# Fitting a minibinder to a Haloferax zinc finger protein

The surface this binder covers is a set of strands and adjoining loops on the small CPxCG-related zinc finger protein from Haloferax. It offers an exposed strand edge and a mixture of charged and nonpolar side chains. The 84-residue minibinder pairs its first strand with that edge and lays its first and third helices against the neighbouring surface.

Target sequence: MSKTSHPGHGRPGPEWRVSHRASRTDWSDTVERCAACRARVDMSEAHYQVLLERDIDKPGKITLERERVVFCDESCAAEWESTA

Starting binder sequence: GPPEKYTVEIPESELSEAVVREDIRELVLWLLGVFGVTLSESIIQEVVEEAYRRIEGMSLREQLYASLRQAQEAALEMVKRLRQ

Structure prediction before any mutation:
């Protein structure tokens, strides 16, 4: 099994599918930025994340790209998705 | 913190229950990093087994495509249970 990690741009496109949306309140001290409004997101407070997955067609292989995108809240996530 | 994006690439001839379980485990670890939660190895194993139990009736290909959703649901349910 081969695995690669990359910094993502976080924008949904026609080949991306949303696998799950969640809100969480007691998270780590990692500093993140909202993909929609670019505000700093305090991961220890209420915020929203979207997980994206797309299948890349390669002969003889299953290749899946997975990405997490952070938002201030569900409204920012909805706005971001509508402008993709 | 956990990577924003990563890719899994598996030759179809190498699909197996072990490969699917390994993918689920890596997804659970990634998600726990996203959630900012540290769990013991025994609890992580419990989450992986629950996620796998939910998909074991599917073909190996279908199991791999369902892994992200089921890993996330099992991990979130475990975190909720431990915080009650």
């Amino acid at each position: 099994m081969s695995k690669t990690s990359h910094p993502g741009h976080g924008r949904p496109g026609p080949e991306w599918r949303v696998s799950h949306r969640a809100s969480r309140t007691d998270w780590s001290d990692t500093v993140e930025r909202c993909a929609a409004c670019r505000a700093r997101v305090d991961m220890s407070e209420a915020h929203y994340q979207v997980l994206l997955e797309r299948d890349i067609d390669k002969p003889g292989k299953i290749t899946l790209e997975r990405e997490r995108v952070v938002f201030c809240d569900e409204s920012c996530a909805a706005e971001w998705e509508s402008t993709a | 913190g956990p990577p924003e994006k990563y890719t899994v690439e598996i030759p179809e001839s190498e699909l197996s229950e072990a490969v699917v379980r390994e993918d689920i485990r890596e997804l659970v670890l990634w998600l726990l990093g996203v959630f900012g939660v540290t769990l013991s190895e025994s609890i992580i194993q419990e989450v992986v087994e629950e996620a796998y139990r939910r998909i074991e009736g599917m073909s190996l290909r279908e199991q791999l495509y369902a892994s992200l959703r089921q890993a996330q649901e099992a991990a979130l349910e475990m975190v909720k249970r431990l915080r009650q």

Every structure here is computed, and every effect reflects a model's assessment of the interface rather than a measurement. Each trial mutates the running best, initially the starting binder, and mutations carry forward only when the variant ranks higher.

## Trial 1: Gln72Glu

Gln72, on the binder's third helix, rests against target His20. With Gln72Glu in place, predicted binding stays level. Glutamate has nearly the same shape and keeps that contact, which suggests the added charge matters little here.

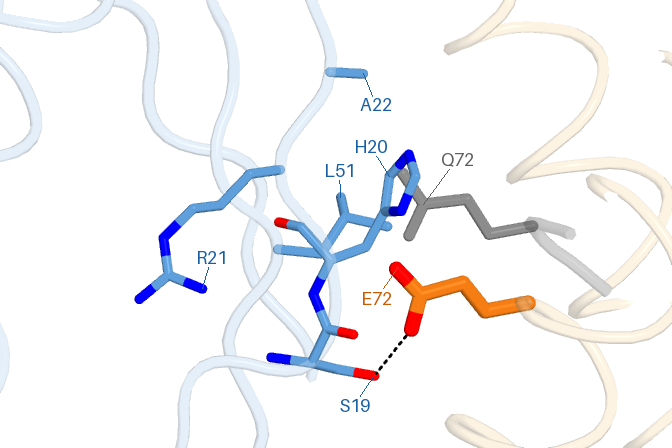
Gln72Glu, with the old side chain gray, the new one orange and target residues, including His20 and Leu51, blue. The close-ups each come from a single predicted structure, whose polar contacts are dashed; the text goes by what most predictions agree on, which may be fewer bonds.

## Trial 2: Pro11Gln/Arg69His

Pro11, on the binder's strand, grazes target Gly60 and Lys61, while Arg69, on its third helix, just reaches target Ser19. With Pro11Gln/Arg69His in place, the target is predicted to be engaged about as well as by the running best. Gln11 leans on target Lys61, His69 finds no steady partner, and binder Glu12 loses some packing. Neither original side chain seems essential.

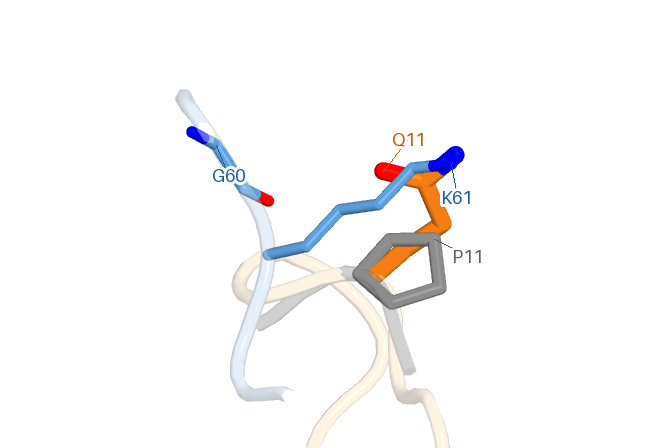
Pro11Gln beside target Gly60 and Lys61.

## Trial 3: Leu27Tyr/Leu76Glu

Leu27, on the binder's first helix, lies against target Arg66, and Leu76, on its third, against target His20. Checked in silico, Leu27Tyr/Leu76Glu looks like a downgrade.

Both replacements add hydrogen bonds to those partners, and Glu76 forms a salt bridge with target Arg24. However, target Arg66 loses its salt bridge to binder Asp23 and its packing with binder Tyr6. That disruption may outweigh the new polar contacts.

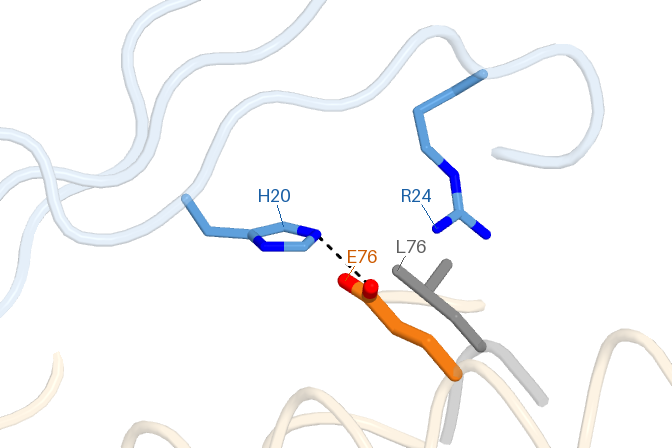
Leu76Glu with target His20 and Arg24.

## Trial 4: Glu9Lys/Asp23Thr

Glu9, on the binder's strand, forms salt bridges with target Lys58 and Lys61 and hydrogen bonds to target Thr63. Asp23, on its first helix, pairs with target Arg66. With Glu9Lys/Asp23Thr, computed binding comes out far weaker than for the running best.

The model cannot place this variant reliably, so there are no new contacts to read. Removing acids that face basic residues, and making one of them positive, plausibly spoils the charge match, though the mutations' effects cannot be separated.

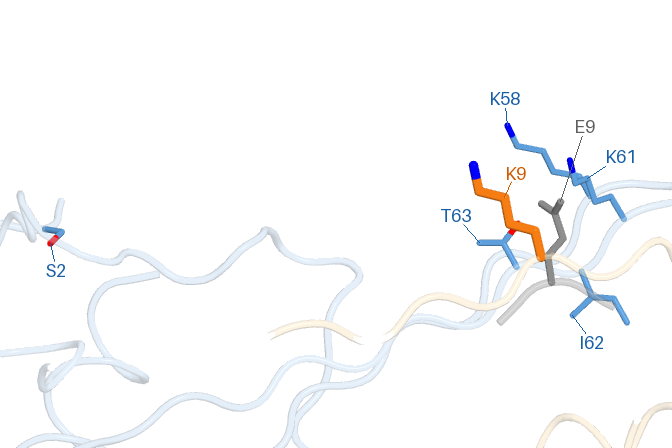
Glu9Lys with target Lys58, Lys61 and Thr63.

## Trial 5: Pro11Asp/Arg69Pro

Binder Pro11 only brushes target Gly60 and Lys61, as binder Arg69 does target Ser19. For the Pro11Asp/Arg69Pro variant, we'd expect binding on par with the running best's. Asp11 gains a salt bridge to target Lys61, and Pro69 touches target His20. Proline usually strains a helix, so gains and costs may cancel, or both may simply be small.

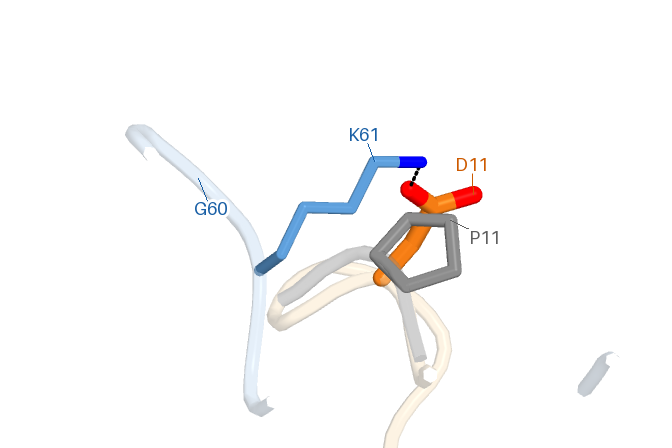
Pro11Asp beside target Gly60 and Lys61.

## Trial 6: Arg83Asn

Arg83, at the end of the binder's third helix, forms a salt bridge with target Asp26. The predicted binding outlook for Arg83Asn is likely neutral. Asn83 makes no lasting target contact, so the bridge appears dispensable, as charge pairs exposed to water often are.

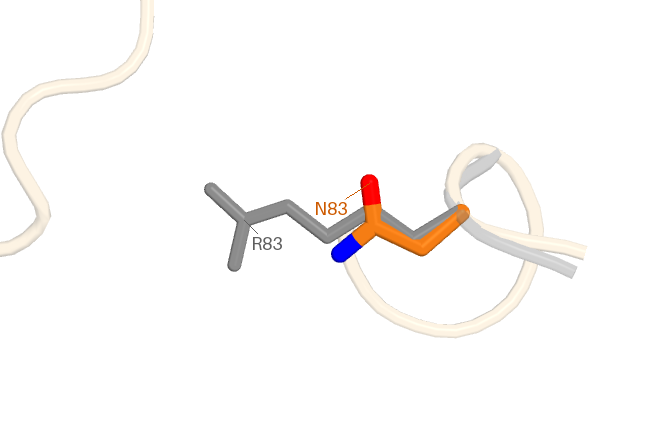
Arg83Asn, with the old binder laid onto the new pose and no target residue near enough to draw.

## Trial 7: Lys5Gln/Thr7Tyr

Binder Lys5, just before the strand, lies against target Glu65 and Glu67, forming a salt bridge with the former. Thr7, within the strand, skims target Thr63, Leu64 and Glu65. With Lys5Gln/Thr7Tyr in place, modelled binding falls.

Gln5 trades the salt bridge for a hydrogen bond. Tyr7 contacts target Ile56, Thr63 and Glu65 and hydrogen bonds to target Lys58, while binder Trp30 loses contact with target Arg66 and Glu67. The lost charge pairing and tryptophan packing may cost more than tyrosine supplies.

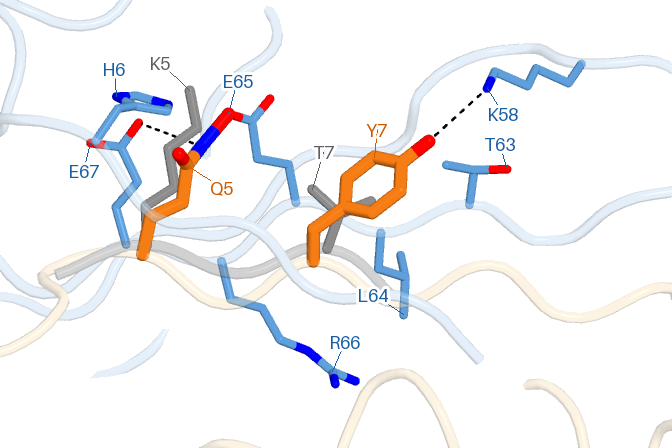
Lys5Gln/Thr7Tyr with target Lys58, Thr63, Glu65 and Glu67.

## Trial 8: Tyr6Ile/Val34His

Tyr6, on the binder's strand, meets target Arg66 through both packing and a backbone hydrogen bond. Val34, on its first helix, touches target Trp27 and Arg68. With Tyr6Ile/Val34His in place, the target is predicted to be engaged better than by the running best, and both mutations carry forward.

Ile6 keeps the backbone bond, His34 hydrogen bonds to target Arg68, and binder Leu68 now reaches target Arg66. Isoleucine's preference for strands and histidine's polar ring could each contribute.

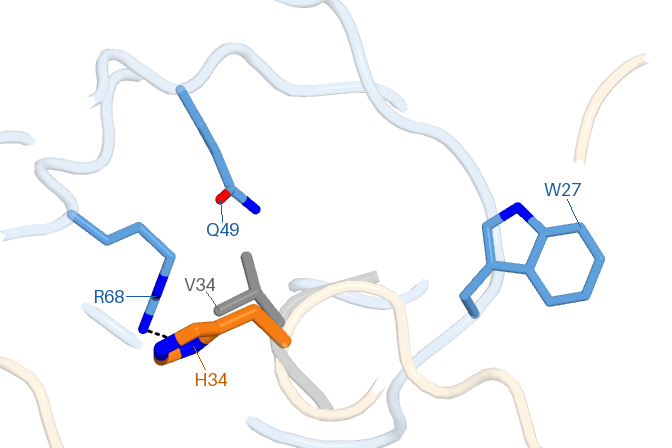
Val34His with target Trp27, Gln49 and Arg68.

## Trial 9: Leu68Phe/Gln72Ser

On the binder's third helix, Leu68 contacts target Ser19, Glu53 and Arg66, while Gln72 now hydrogen bonds to target His20 and touches target Leu51. Checked in silico, Leu68Phe/Gln72Ser looks like a wash. Phe68 additionally reaches target Leu51 and Leu52, while Ser72 keeps only packing with target His20. The larger ring may make up for what the smaller serine gives up.

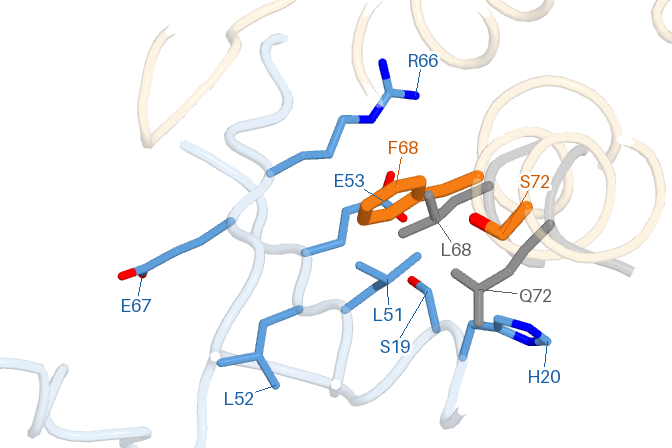
Leu68Phe/Gln72Ser with target Ser19, His20, Leu51, Glu53 and Arg66.

## Trial 10: Arg69Ala/Gln72Ser

Binder Arg69 has only glancing contact with target Ser19, and binder Gln72 meets target His20 and Leu51. With Arg69Ala/Gln72Ser, computed binding comes out stronger than for the running best, and the pair is kept.

Ala69 hardly reaches the target and Ser72 rests on target His20, but binder Glu73 and Leu76 gain packing against target His20 and Arg24, respectively. Shorter side chains may let the helix settle more snugly, although neither mutation is tested alone.

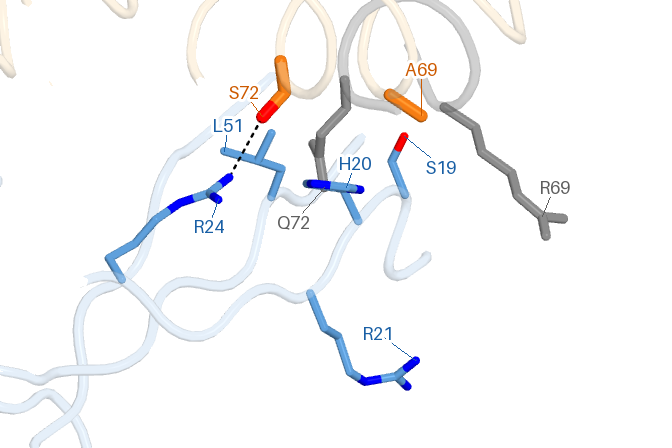
Arg69Ala/Gln72Ser with target Ser19, His20, Arg24 and Leu51.

## Trial 11: Phe35Met

Phe35, on the binder's first helix, sits against Trp27 in a target loop. For the Phe35Met variant, we'd expect binding to be far stronger than the running best's, so it becomes the new running best.

Met35 touches the same tryptophan, and binder Arg83 gains packing with target Asp26. Flexible methionine may fit the tryptophan better than a rigid ring does, but the contacts alone do not explain so large a gain.

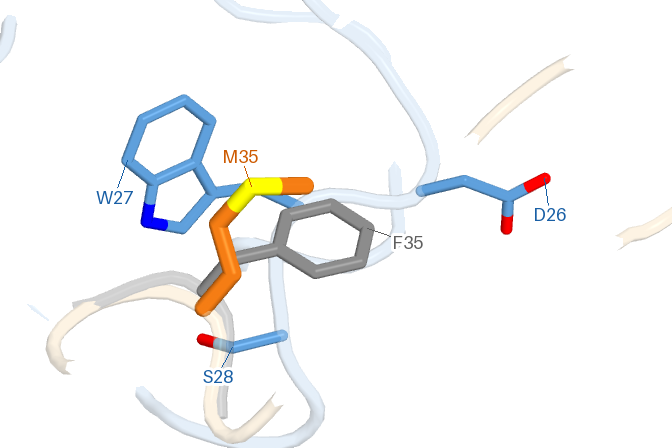
Phe35Met with target Asp26, Trp27 and Ser28.

## Trial 12: Val8Tyr

Val8, on the binder's strand, touches target Leu64 and shares a backbone hydrogen bond with it. The predicted binding outlook for Val8Tyr is likely neutral. Tyr8 loses the packing but keeps the bond, suggesting that strand pairing matters more here than that side-chain contact.

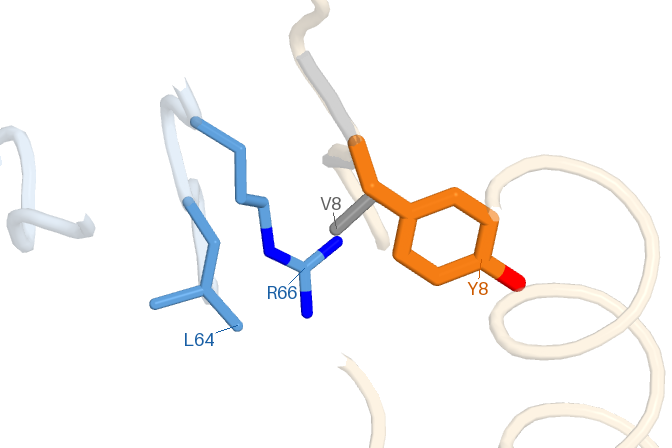
Val8Tyr beside target Leu64 and Arg66.

## Trial 13: Met35Tyr/Arg83Tyr

Binder Met35 contacts target Trp27, while binder Arg83 lies against target Asp26 and hydrogen bonds to its backbone. With Met35Tyr/Arg83Tyr in place, predicted binding falls sharply.

Tyr35 leaves the tryptophan for target Arg24, Ser28, Met43 and His47, with hydrogen bonds to target His47 and Gln49. Tyr83 has no steady partner. Since Arg83Asn is tolerated in an earlier background, position 35 is the likelier cause, perhaps because a bulky ring fits poorly there.

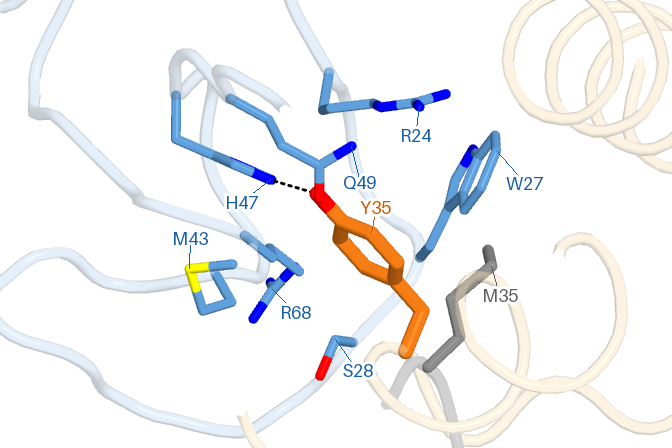
Met35Tyr with target Arg24, Trp27, Met43, His47 and Gln49.

## Trial 14: Lys5Arg/Ile10Val

Binder Lys5 touches target Glu67 and pairs with target Glu65. Ile10, on the binder's strand, makes a backbone hydrogen bond with target Ile62. With Lys5Arg/Ile10Val in place, the target is expected to be engaged about as well as by the running best.

Val10 preserves the backbone bond. Arg5 adds a salt bridge to target Glu67 and packing with target Trp16, but approaches target Arg54, whose positive charge may offset those gains.

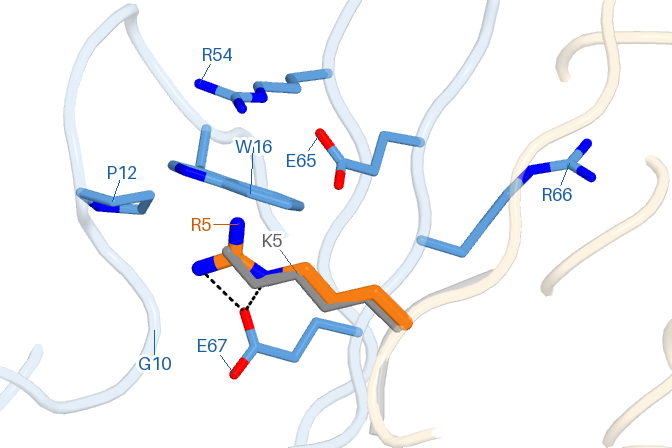
Lys5Arg with target Trp16, Arg54, Glu65 and Glu67.

## Trial 15: Ile10Val

Ile10Val alone shortens the binder residue whose backbone pairs with target Ile62. Checked in silico, it looks like a wash. The pairing survives, probably because valine suits a strand much as isoleucine does. Read beside the previous trial, this suggests that Lys5Arg is also roughly neutral.

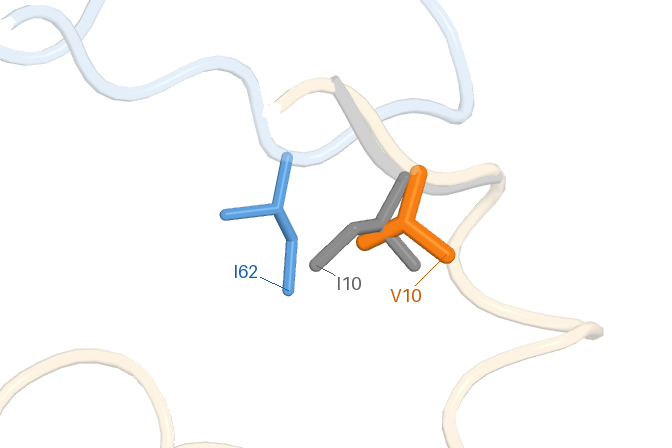
Ile10Val beside target Ile62.

## Trial 16: Val8Gln/Leu68Arg

Binder Val8 lies against target Leu64, and binder Leu68 against target Ser19, Leu51 and Arg66. With Val8Gln/Leu68Arg, modelled binding comes out far weaker than for the running best.

Gln8 keeps its backbone bond and hydrogen bonds to target Arg66. Arg68 forms a salt bridge with target Glu53, but leaves target Ser19 and Leu51 and sits near the positive target Arg66. Repulsion and lost nonpolar packing at both positions are plausible costs.

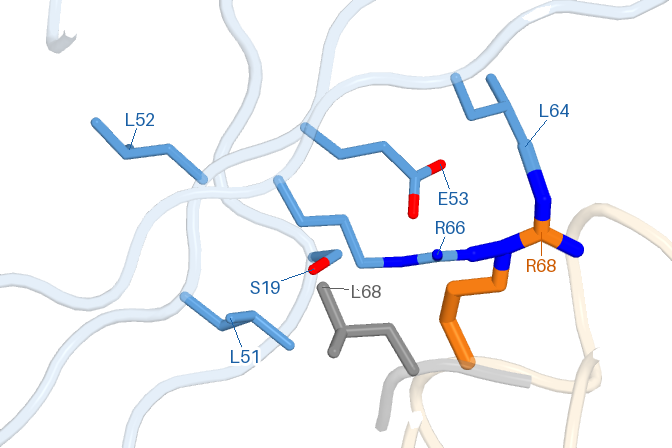
Leu68Arg with target Ser19, Leu51, Glu53 and Arg66.

## Trial 17: Leu64His

The binder's Leu64, on its third helix, touches Ile62 and Leu64 of the target. The predicted binding outlook for Leu64His is likely neutral. His64 exchanges that packing for a backbone-mediated hydrogen bond with target Arg66, while binder Leu15 picks up contact with target Ile62, which may compensate.

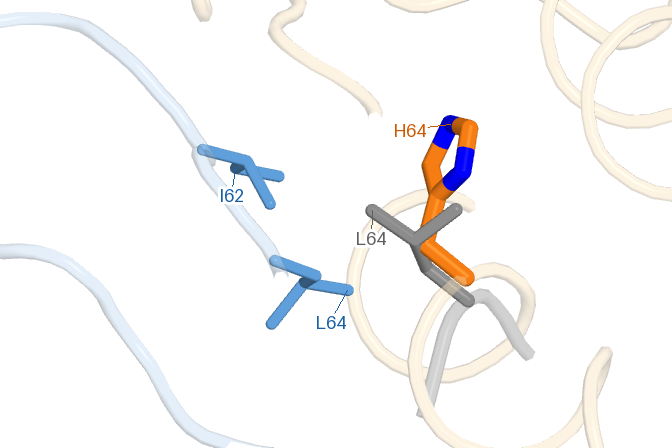
Binder Leu64His with target Ile62 and Leu64.

## Trial 18: Ile6Trp/Asp23Phe

Both binder positions engage target Arg66, Ile6 through the backbone and Asp23 through a salt bridge. The predicted binding outlook for Ile6Trp/Asp23Phe is strongly negative.

Trp6 keeps the backbone bond and lies against target Arg66 and Glu67. Phe23 makes no stable target contact, and binder Leu27 also lets go of target Arg66. Losing the salt bridge is a likely contributor, though crowding by tryptophan cannot be excluded.

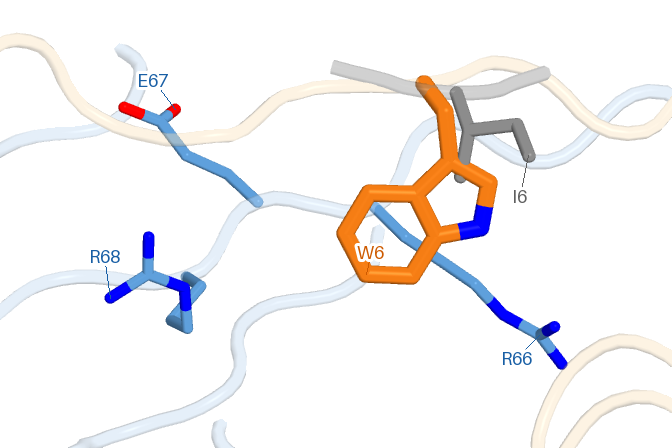
Ile6Trp with target Arg66, Glu67 and Arg68.

## Trial 19: Tyr65Arg/Ser72Arg

On the binder's third helix, Tyr65 contacts target Arg17 and Leu64 and hydrogen bonds to target Asp55, while Ser72 now hydrogen bonds to target Arg24. With Tyr65Arg/Ser72Arg in place, predicted binding falls steeply.

Arg65 has only a salt bridge to target Asp55. Arg72 hydrogen bonds to target His20 and Gln49 and touches target Leu51. Lost aromatic packing, or a long positive side chain replacing serine near target Arg24, could account for the drop.

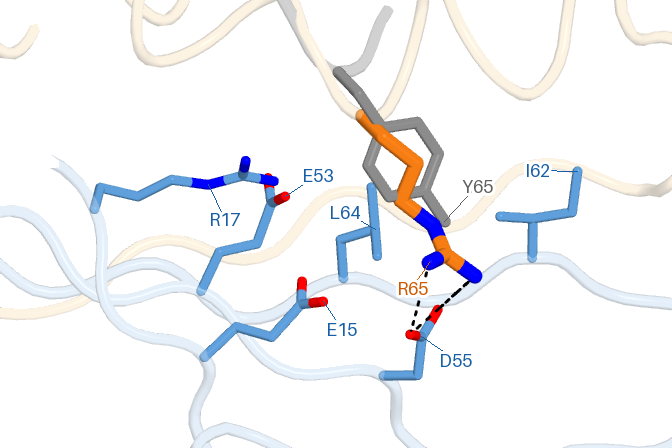
Tyr65Arg with target Arg17, Asp55, Ile62 and Leu64.

## The overall best and what the target favors

The overall best is the variant from trial 11. It carries Tyr6Ile/Val34His/Phe35Met/Arg69Ala/Gln72Ser, ranks far above the start in predicted binding, and has a confidently modelled interface.

Final binder sequence: GPPEKITVEIPESELSEAVVREDIRELVLWLLGHMGVTLSESIIQEVVEEAYRRIEGMSLREQLYASLAQASEAALEMVKRLRQ

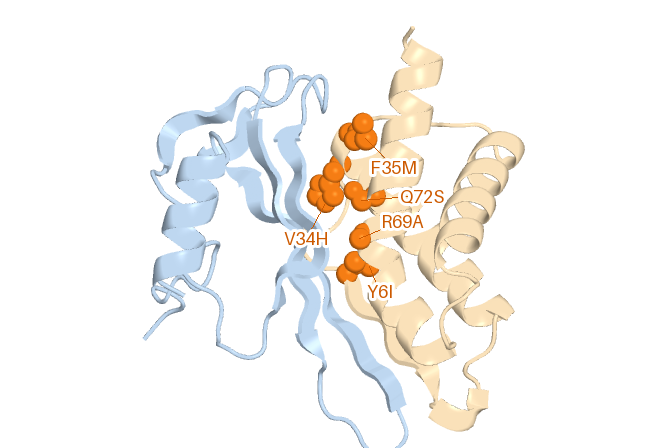
The whole final complex, with the target pale blue, the binder pale orange and side chains that differ from the start as orange spheres.

The predictions favor a binder strand whose positions 6, 8 and 10 pair through the backbone with target Arg66, Leu64 and Ile62, with some freedom of side chain. Around it they favor matched charges: lysine or arginine at binder position 5 for target Glu65, binder Glu9 for target Lys58 and Lys61, and binder Asp23 for target Arg66. Every variant that loses one of these pairings ranks lower, although each carries more than one mutation.

On the binder's first helix, the clearest preference is methionine at position 35 against target Trp27. Nearby, binder Leu27 and Trp30 cover target Arg66, and binder His34, favored together with Ile6, hydrogen bonds to target Arg68. On the third helix, the predictions favor tyrosine at 65, a nonpolar residue at 68, and small residues together at 69 and 72, near target His20 and Arg24. Binder positions 11, 64 and 83 appear more forgiving.

The predictions argue against combinations that put positive charge at binder positions 9, 65, 68 or 72, an aromatic ring at 35, or a neutral residue in place of Asp23. They also caution against judging a mutation by its new hydrogen bonds and salt bridges, which repeatedly fail to make up for lost packing and existing charge pairs.